Student: Which surface of the target does this binder cover?

Tutor: The target is the sporulation lipoprotein YhcN/YlaJ from Psychrobacillus. The 94-residue minibinder lies across its N-terminal helix, a polar patch, and a loop bearing arginine and phenylalanine. All structures and outcomes here are computed, not measured.

Student: The target sequence is: MKKSIIFFLLALSLGACSSAQEQVIFPSDDSTSLNPIIQKHDTIHGYKSVINEEAILVAISINRFDRFNKTKIEKKLTKQIEKAFPEKEVLVSGDQKVMWEVESIIEQKPKKEDLKKLIEKIKSLSKEET

The starting binder, our first working design, is: SHVSPKEQRRFERRSNKLMEAMKKGNEEEAEKTAGMIMDPLYKMLRETLDRMGIKSIAIKKSIHQILNKFMEAAYDAGKAAEFGSRQFDILKNA

Folding the sequences together gives this model.
Amino acid sequence: MKKSIIFFLLALSLGACSSAQEQVIFPSDDSTSLNPIIQKHDTIHGYKSVINEEAILVAISINRFDRFNKTKIEKKLTKQIEKAFPEKEVLVSGDQKVMWEVESIIEQKPKKEDLKKLIEKIKSLSKEET
Amino acid sequence: SHVSPKEQRRFERRSNKLMEAMKKGNEEEAEKTAGMIMDPLYKMLRETLDRMGIKSIAIKKSIHQILNKFMEAAYDAGKAAEFGSRQFDILKNA
């Protein structure tokens, strides 16, 4: 049971390669400030978000060995964002499929009308369990 | 370190569960169990940093990420060792 010290020493010897956390908000000129909220979660190493007047859609990247807690992390972050932006419908997902959909939207750079449709599609898909 | 007997028993149970999941090749259970092993270590580390007066969110997050990467390396090494052990047993019994 003294092997906890060995784990700590090995982590130190590997050195901290601090990689830049990926933080993307679309539209890029949107003033919604998510980073102060998401940054506090030790379990999250990046996020991409799509925002319109009615909704905030956030795909989060959860550390490999924190993924067992995915649902709890999603619920906690959802409540925190809802508290900060009560006028918005908030969807937070740690699912890789949702991240791919969000990435696709950001690459397409859709106009406002198309963005609304794409956000509604993702919200509909996230409610289905098949 | 200051680990209670209850925490020691829980760590031992989870370590055994991880080993069993790796032997069976149950990747989902093994990855979940590894995460559950790390969770109390993260808590203990955060409490230690707080006692030392270290409040930086950035520092705490970096240390959490480092420990997660360390567990990933140890987990992958453990999988390789279990795989090699199974192949050796198969050859020895042939």
């Amino acid at each position: 049971m003294k092997k906890s010290i060995i784990f700590f020493l090995l982590a130190l010897s590997l050195g901290a390669c601090s990689s830049a956390q990926e933080q993307v908000i679309f539209p890029s000129d949107d003033s919604t400030s998510l980073n102060p909220i998401i940054q506090k979660h030790d379990t999250i190493h990046g996020y991409k978000s799509v925002i319109n007047e009615e909704a905030i859609l956030v795909a989060i990247s959860i550390n490999r060995f924190d993924r067992f807690n995915k649902t709890k992390i999603e619920k906690k972050l959802t409540k925190q964002i809802e508290k900060a932006f009560p006028e918005k419908e908030v969807l937070v997902s740690g699912d890789q499929k949702v991240m791919w959909e969000v990435e696709s939207i950001i690459e397409q750079k859709p106009k406002k009308e198309d963005l609304k449709k794409l956000i509604e599609k993702i919200k509909s898909l996230s409610k289905e369990e098949t | 370190s200051h680990v209670s007997p209850k925490e020691q028993r829980r760590f031992e149970r989870r370590s055994n569960k991880l080993m069993e999941a790796m032997k069976k090749g149950n990747e989902e259970e093994a990855e979940k169990t590894a995460g559950m092993i790390m969770d109390p270590l993260y808590k203990m580390l955060r409490e230690t940093l707080d006692r030392m007066g270290i409040k930086s969110i950035a520092i705490k997050k970096s240390i959490h990420q480092i420990l997660n990467k360390f567990m990933e390396a140890a987990y992958d090494a453990g999988k390789a060792a279990e795989f090699g052990s199974r192949q050796f047993d198969i050859l020895k019994n042939a």

Binder E31, in helix 2, forms a salt bridge with target R64. Is binding lost with E31A?

Tutor: Yes, predicted binding declines. The candidate has no reliable pose, but alanine is probably too short to reach that loop.

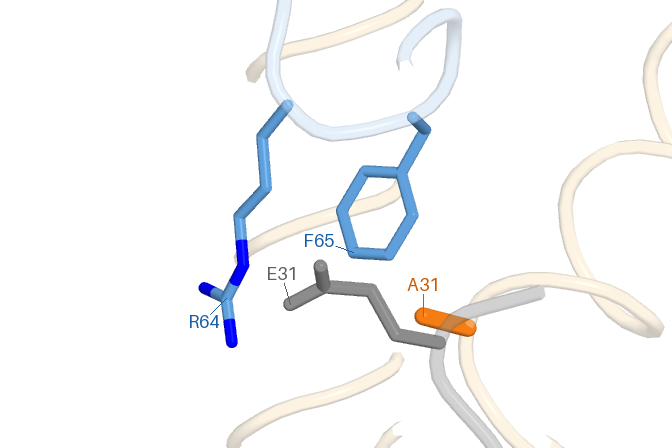
E31A overlaid on the earlier pose, with the old side chain gray, the new one orange, and target R64 and F65 blue. The close-ups each come from a single predicted structure, whose polar contacts are dashed; the text follows the consensus of the predictions, so the two can differ.

Student: How would E31F, replacing the same glutamate, change engagement?

Tutor: It weakens predicted engagement, so E31 stays. The placement is uncertain, though a rigid ring may fit poorly here.

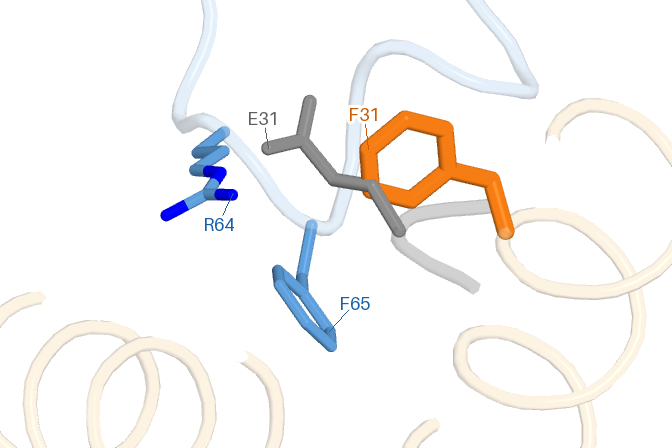
E31F beside target R64 and F65.

Student: In helix 3, binder K61 hydrogen-bonds to target Q21 and the backbone of Q39 and I44, while Y75 rests against target R64 and F65. Does K61N with Y75R cost us anything?

Tutor: Yes, predicted binding falls, and neither is kept. No dependable pose emerges. Asparagine may lack reach, or arginine may repel target R64.

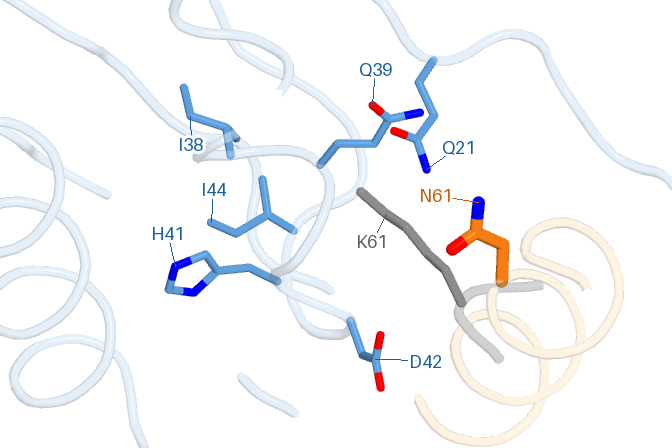
K61N overlaid on the earlier pose, near target Q21, Q39 and I44.

Student: Binder E72 touches target R64 and F65, and D76 pairs with that arginine. Is E72K with D76E tighter, looser or the same?

Tutor: Looser, by prediction, so both are dropped. The geometry is unresolved; lysine might repel target R64, but neither substitution is tested alone.

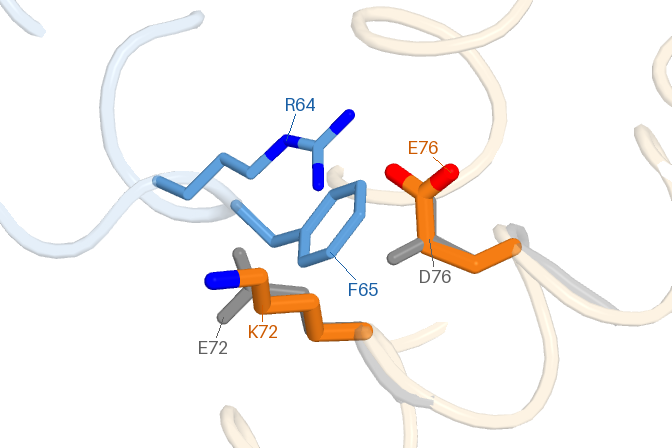
E72K and D76E overlaid on the earlier pose, near target R64 and F65.

Student: Binder H64 contacts target D42 and hydrogen-bonds to D66. Is H64I enhancing, neutral or detrimental?

Tutor: Enhancing for predicted affinity, and it enters the working design. Isoleucine keeps the D42 contact without the hydrogen bond, while target F65 trades binder N68 for M38. Nonpolar packing may matter more here than that bond.

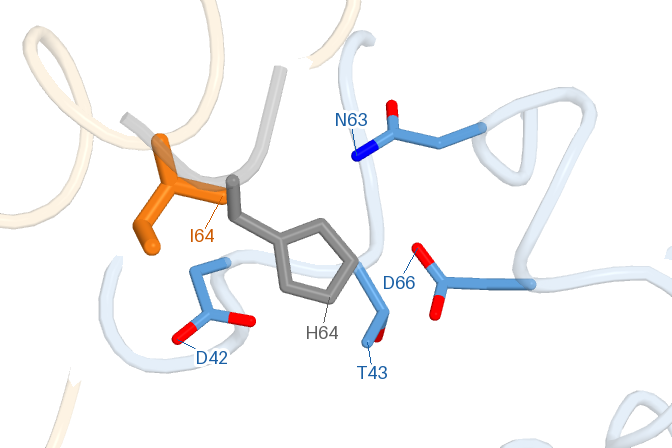
H64I among target D42, N63 and D66.

Student: Binder F70, also in helix 3, has no steady target contact. Is F70Q deleterious?

Tutor: No, it is predicted to be advantageous, and we keep it. Glutamine only grazes target L12, but the pose shifts. Binder Y42 now meets target D42 and hydrogen-bonds to D66, and binder E31 moves its packing from target R64 to F65. The benefit seems indirect.

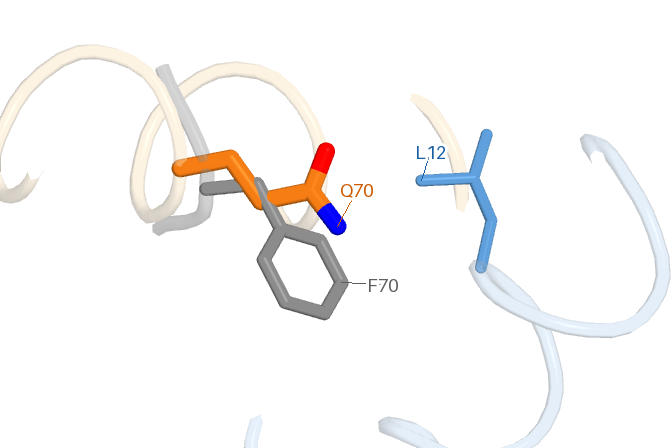
F70Q near target L12, with the old binder overlaid on the new pose.

Student: Binder L45, in helix 2, brushes target F8 and L9. Is binding lost with L45F?

Tutor: No, predicted binding is roughly preserved, and L45 stays. The ring settles against target L9, but binder I90 leaves target F8, so gains and losses may cancel.

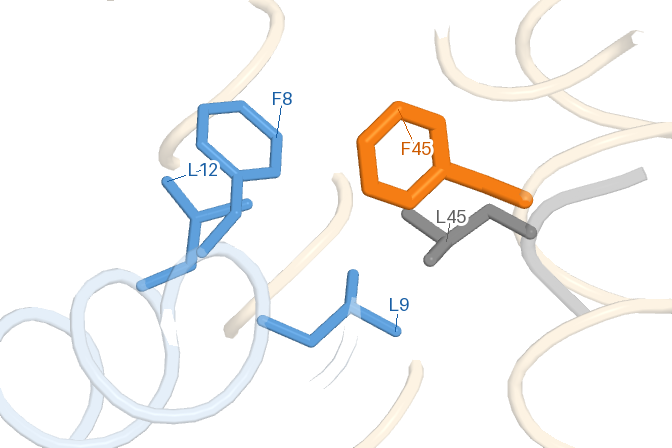
L45F beside target F8, L9 and L12.

Student: Binder A34 sits against target F65. How would A34R change engagement?

Tutor: It greatly weakens predicted engagement and is discarded. No trustworthy pose results; arginine probably overfills a space suited to a methyl group, close to the positive target R64.

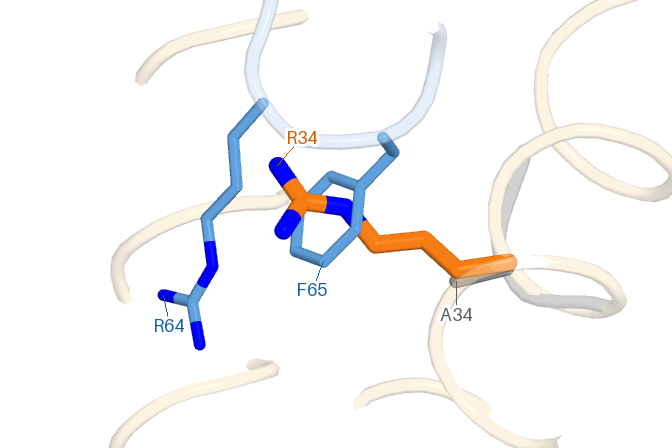
A34R overlaid on the earlier pose, near target R64 and F65.

Student: Binder M52 touches target M1 and L9, and E72 lies against target R64 and F65. Does M52I with E72R cost anything?

Tutor: Yes, a great deal of predicted binding, so neither stays. The pose is uncertain. A positive residue at binder position 72 again suggests repulsion, though M52I could contribute.

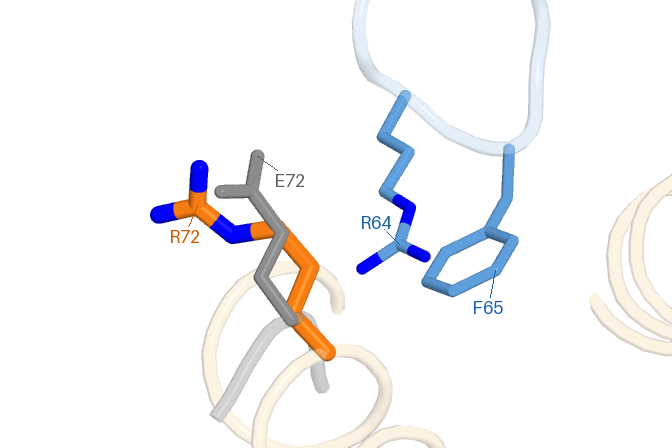
E72R beside target R64 and F65.

Student: Binder E31 pairs with target R64 and touches F65, while the terminal A94 touches target I5. What is the verdict on E31M with A94L?

Tutor: About the same predicted binding, so the working design stands. Methionine lies against target R64 and F65, and leucine reaches S4, I5 and F8. Added packing may offset the lost salt bridge.

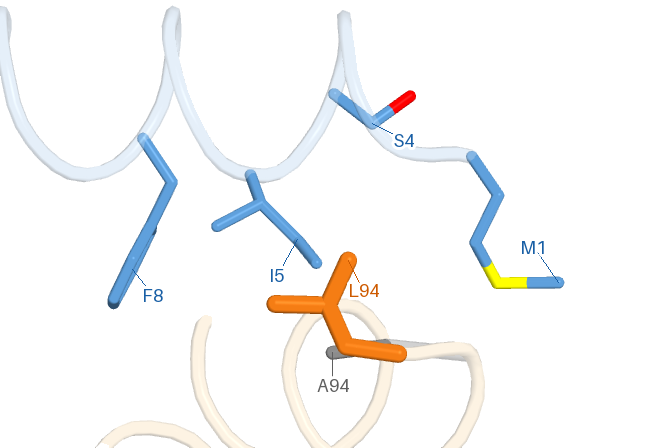
A94L near target S4, I5 and F8.

Student: How would you classify M52Y, at that helix 2 contact with target M1 and L9?

Tutor: Neutral in the prediction, and not adopted. Tyrosine merely skims target K2, suggesting that methionine's contacts contribute little.

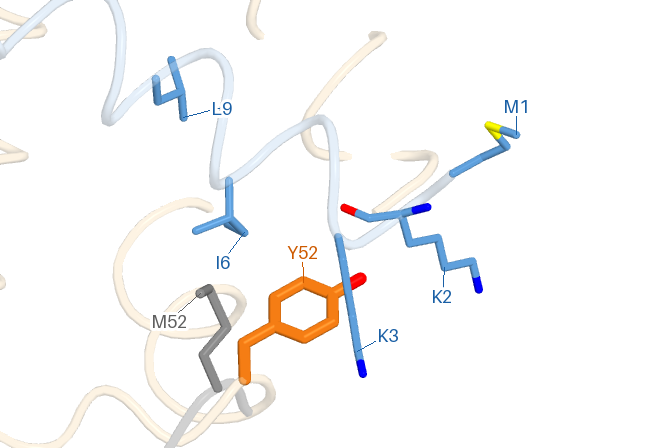
M52Y near target M1, K2 and L9.

Student: Binder Y75 leans on target R64 and F65. Is Y75M deleterious?

Tutor: Yes, severely so for predicted binding, and Y75 stays. Methionine retains only F65, and binder D76 loses its salt bridge to target R64. The ring may hold that arginine in position.

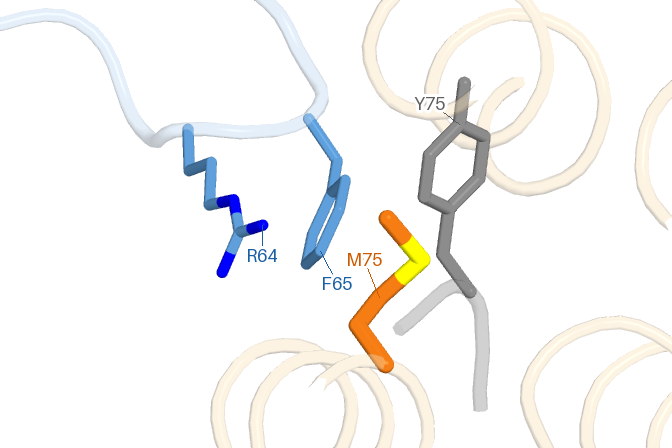
Y75M beside target R64 and F65.

Student: Binder E31 still pairs with target R64 and touches F65. Is binding lost with E31Q?

Tutor: No, predicted binding is gained, and Q31 joins the working design. It keeps the F65 contact without the salt bridge, and the contacts don't explain the gain. Taken together, the variants suggest that a long, flexible side chain matters more than charge, although alanine and phenylalanine come before the pose shift.

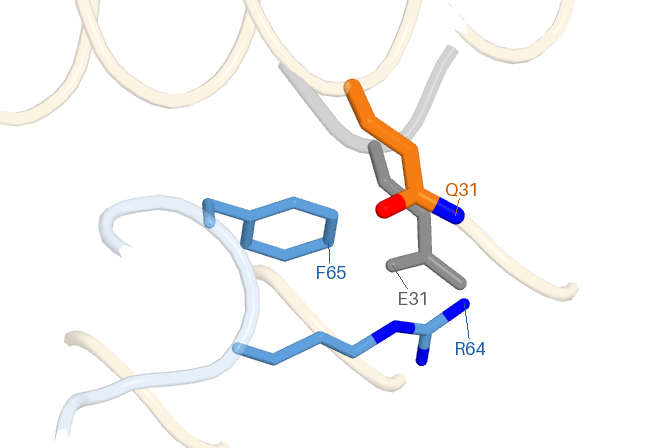
E31Q beside target R64 and F65.

Student: Binder Q65 touches target H45 and hydrogen-bonds to N63 and the D42 backbone; binder M71 contacts target F65. How would Q65S with M71Q change engagement?

Tutor: It weakens modelled engagement, so both are dropped. Serine only brushes target Q21, while Q71 still meets target F65. Lost hydrogen bonds are a plausible cause, but the two effects aren't separated.

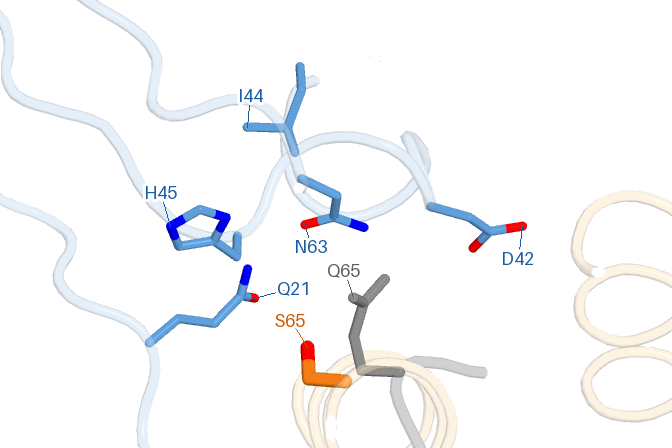
Q65S among target Q21, D42, H45 and N63.

Student: Binder I66 now just grazes target S13. Does I66Y cost anything?

Tutor: No cost; predicted binding holds about level, and we stay with I66. Tyrosine covers target L12, G15 and A16, so more contact need not mean improvement.

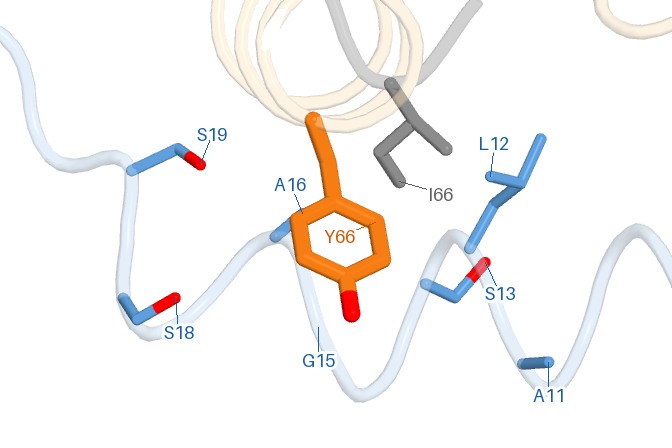
I66Y against target L12, G15 and A16.

Student: Binder K61 touches target Q21 and hydrogen-bonds to the backbone of H41 and I44. Is K61Y tighter, looser or the same?

Tutor: Tighter, as modelled, and it is carried forward. Tyrosine lies against target Q39 and I44 and keeps a bond to the I44 backbone, while binder Y75 regains target R64. The ring probably adds packing with a reach that asparagine lacks.

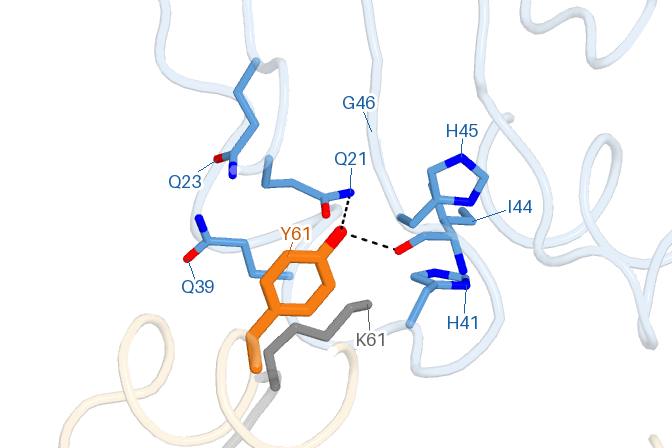
K61Y among target Q21, Q39, H41 and I44.

Student: Binder D76 forms a salt bridge with target R64. How would you classify D76G?

Tutor: Strongly detrimental to predicted affinity, so D76 stays. The candidate cannot be placed reliably. Glycine removes the charge and may also loosen helix 3.

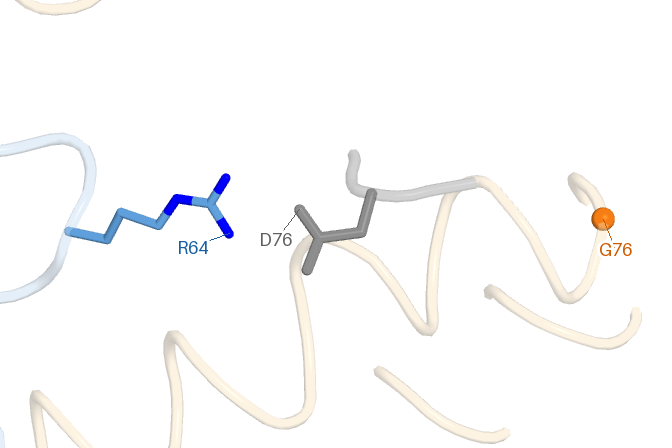
D76G overlaid on the earlier pose, near target R64.

Student: Binder K32 rests on target F68, and A94 on target I5. Is K32L with A94R deleterious?

Tutor: Yes, predicted binding drops sharply, and neither is kept. Leucine still meets F68, while arginine scarcely reaches target K2 and I5. Its charge may be unwelcome there, but losing the binder's lysine could also matter.

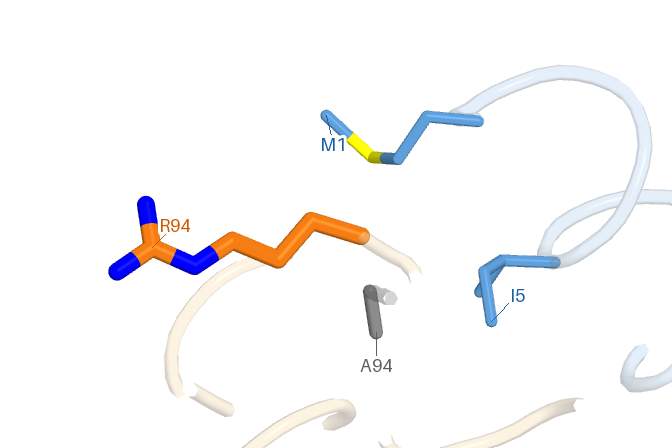
A94R near target M1 and I5.

Student: Binder I63 brushes target L12, and I66 now sits against target L12 and A16. Is binding lost with I63Y and I66T?

Tutor: No, predicted binding improves, and both enter the working design. Tyrosine spans target L9, L12 and S13; threonine touches L12 and G15 and hydrogen-bonds to the A16 backbone. Binder S62, L67 and I90 also gain contacts along that helix. The pair may seat it better, though neither earns the credit alone.

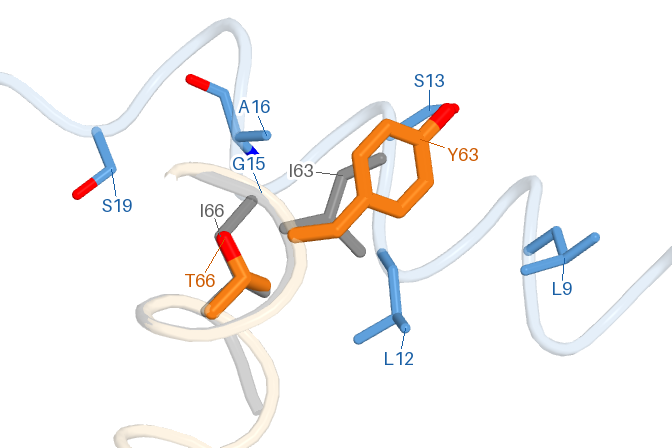
I63Y and I66T along target L9, L12, S13, G15 and A16.

Student: Which design is best overall?

Tutor: The one carrying E31Q, K61Y, I63Y, H64I, I66T and F70Q, which has a confident modelled interface and is predicted to bind far better than the start. Its sequence is: SHVSPKEQRRFERRSNKLMEAMKKGNEEEAQKTAGMIMDPLYKMLRETLDRMGIKSIAIKYSYIQTLNKQMEAAYDAGKAAEFGSRQFDILKNA

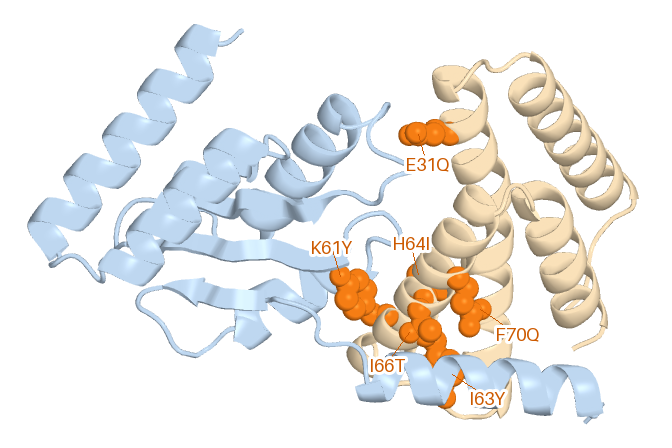
The final complex, with the target pale blue, the binder pale orange and the changed side chains as orange spheres.

Student: What does this target want from a binder?

Tutor: Around target R64 and F65, the predictions favor a binder with an aromatic Y75, an acidic D76, a small A34 and a flexible, neutral Q31. Along target Q39 to H45, they favor tyrosine at binder position 61, isoleucine at 64 and probably the hydrogen-bonding reach of Q65. Against the target's N-terminal helix, they favor Y63 and T66 together, with a polar Q70 at the edge.

They weigh against arginine at binder position 34, losing the ring at 75 and glycine at 76. Positive charge at 72 or 94 also looks best avoided, though that evidence comes only from paired substitutions.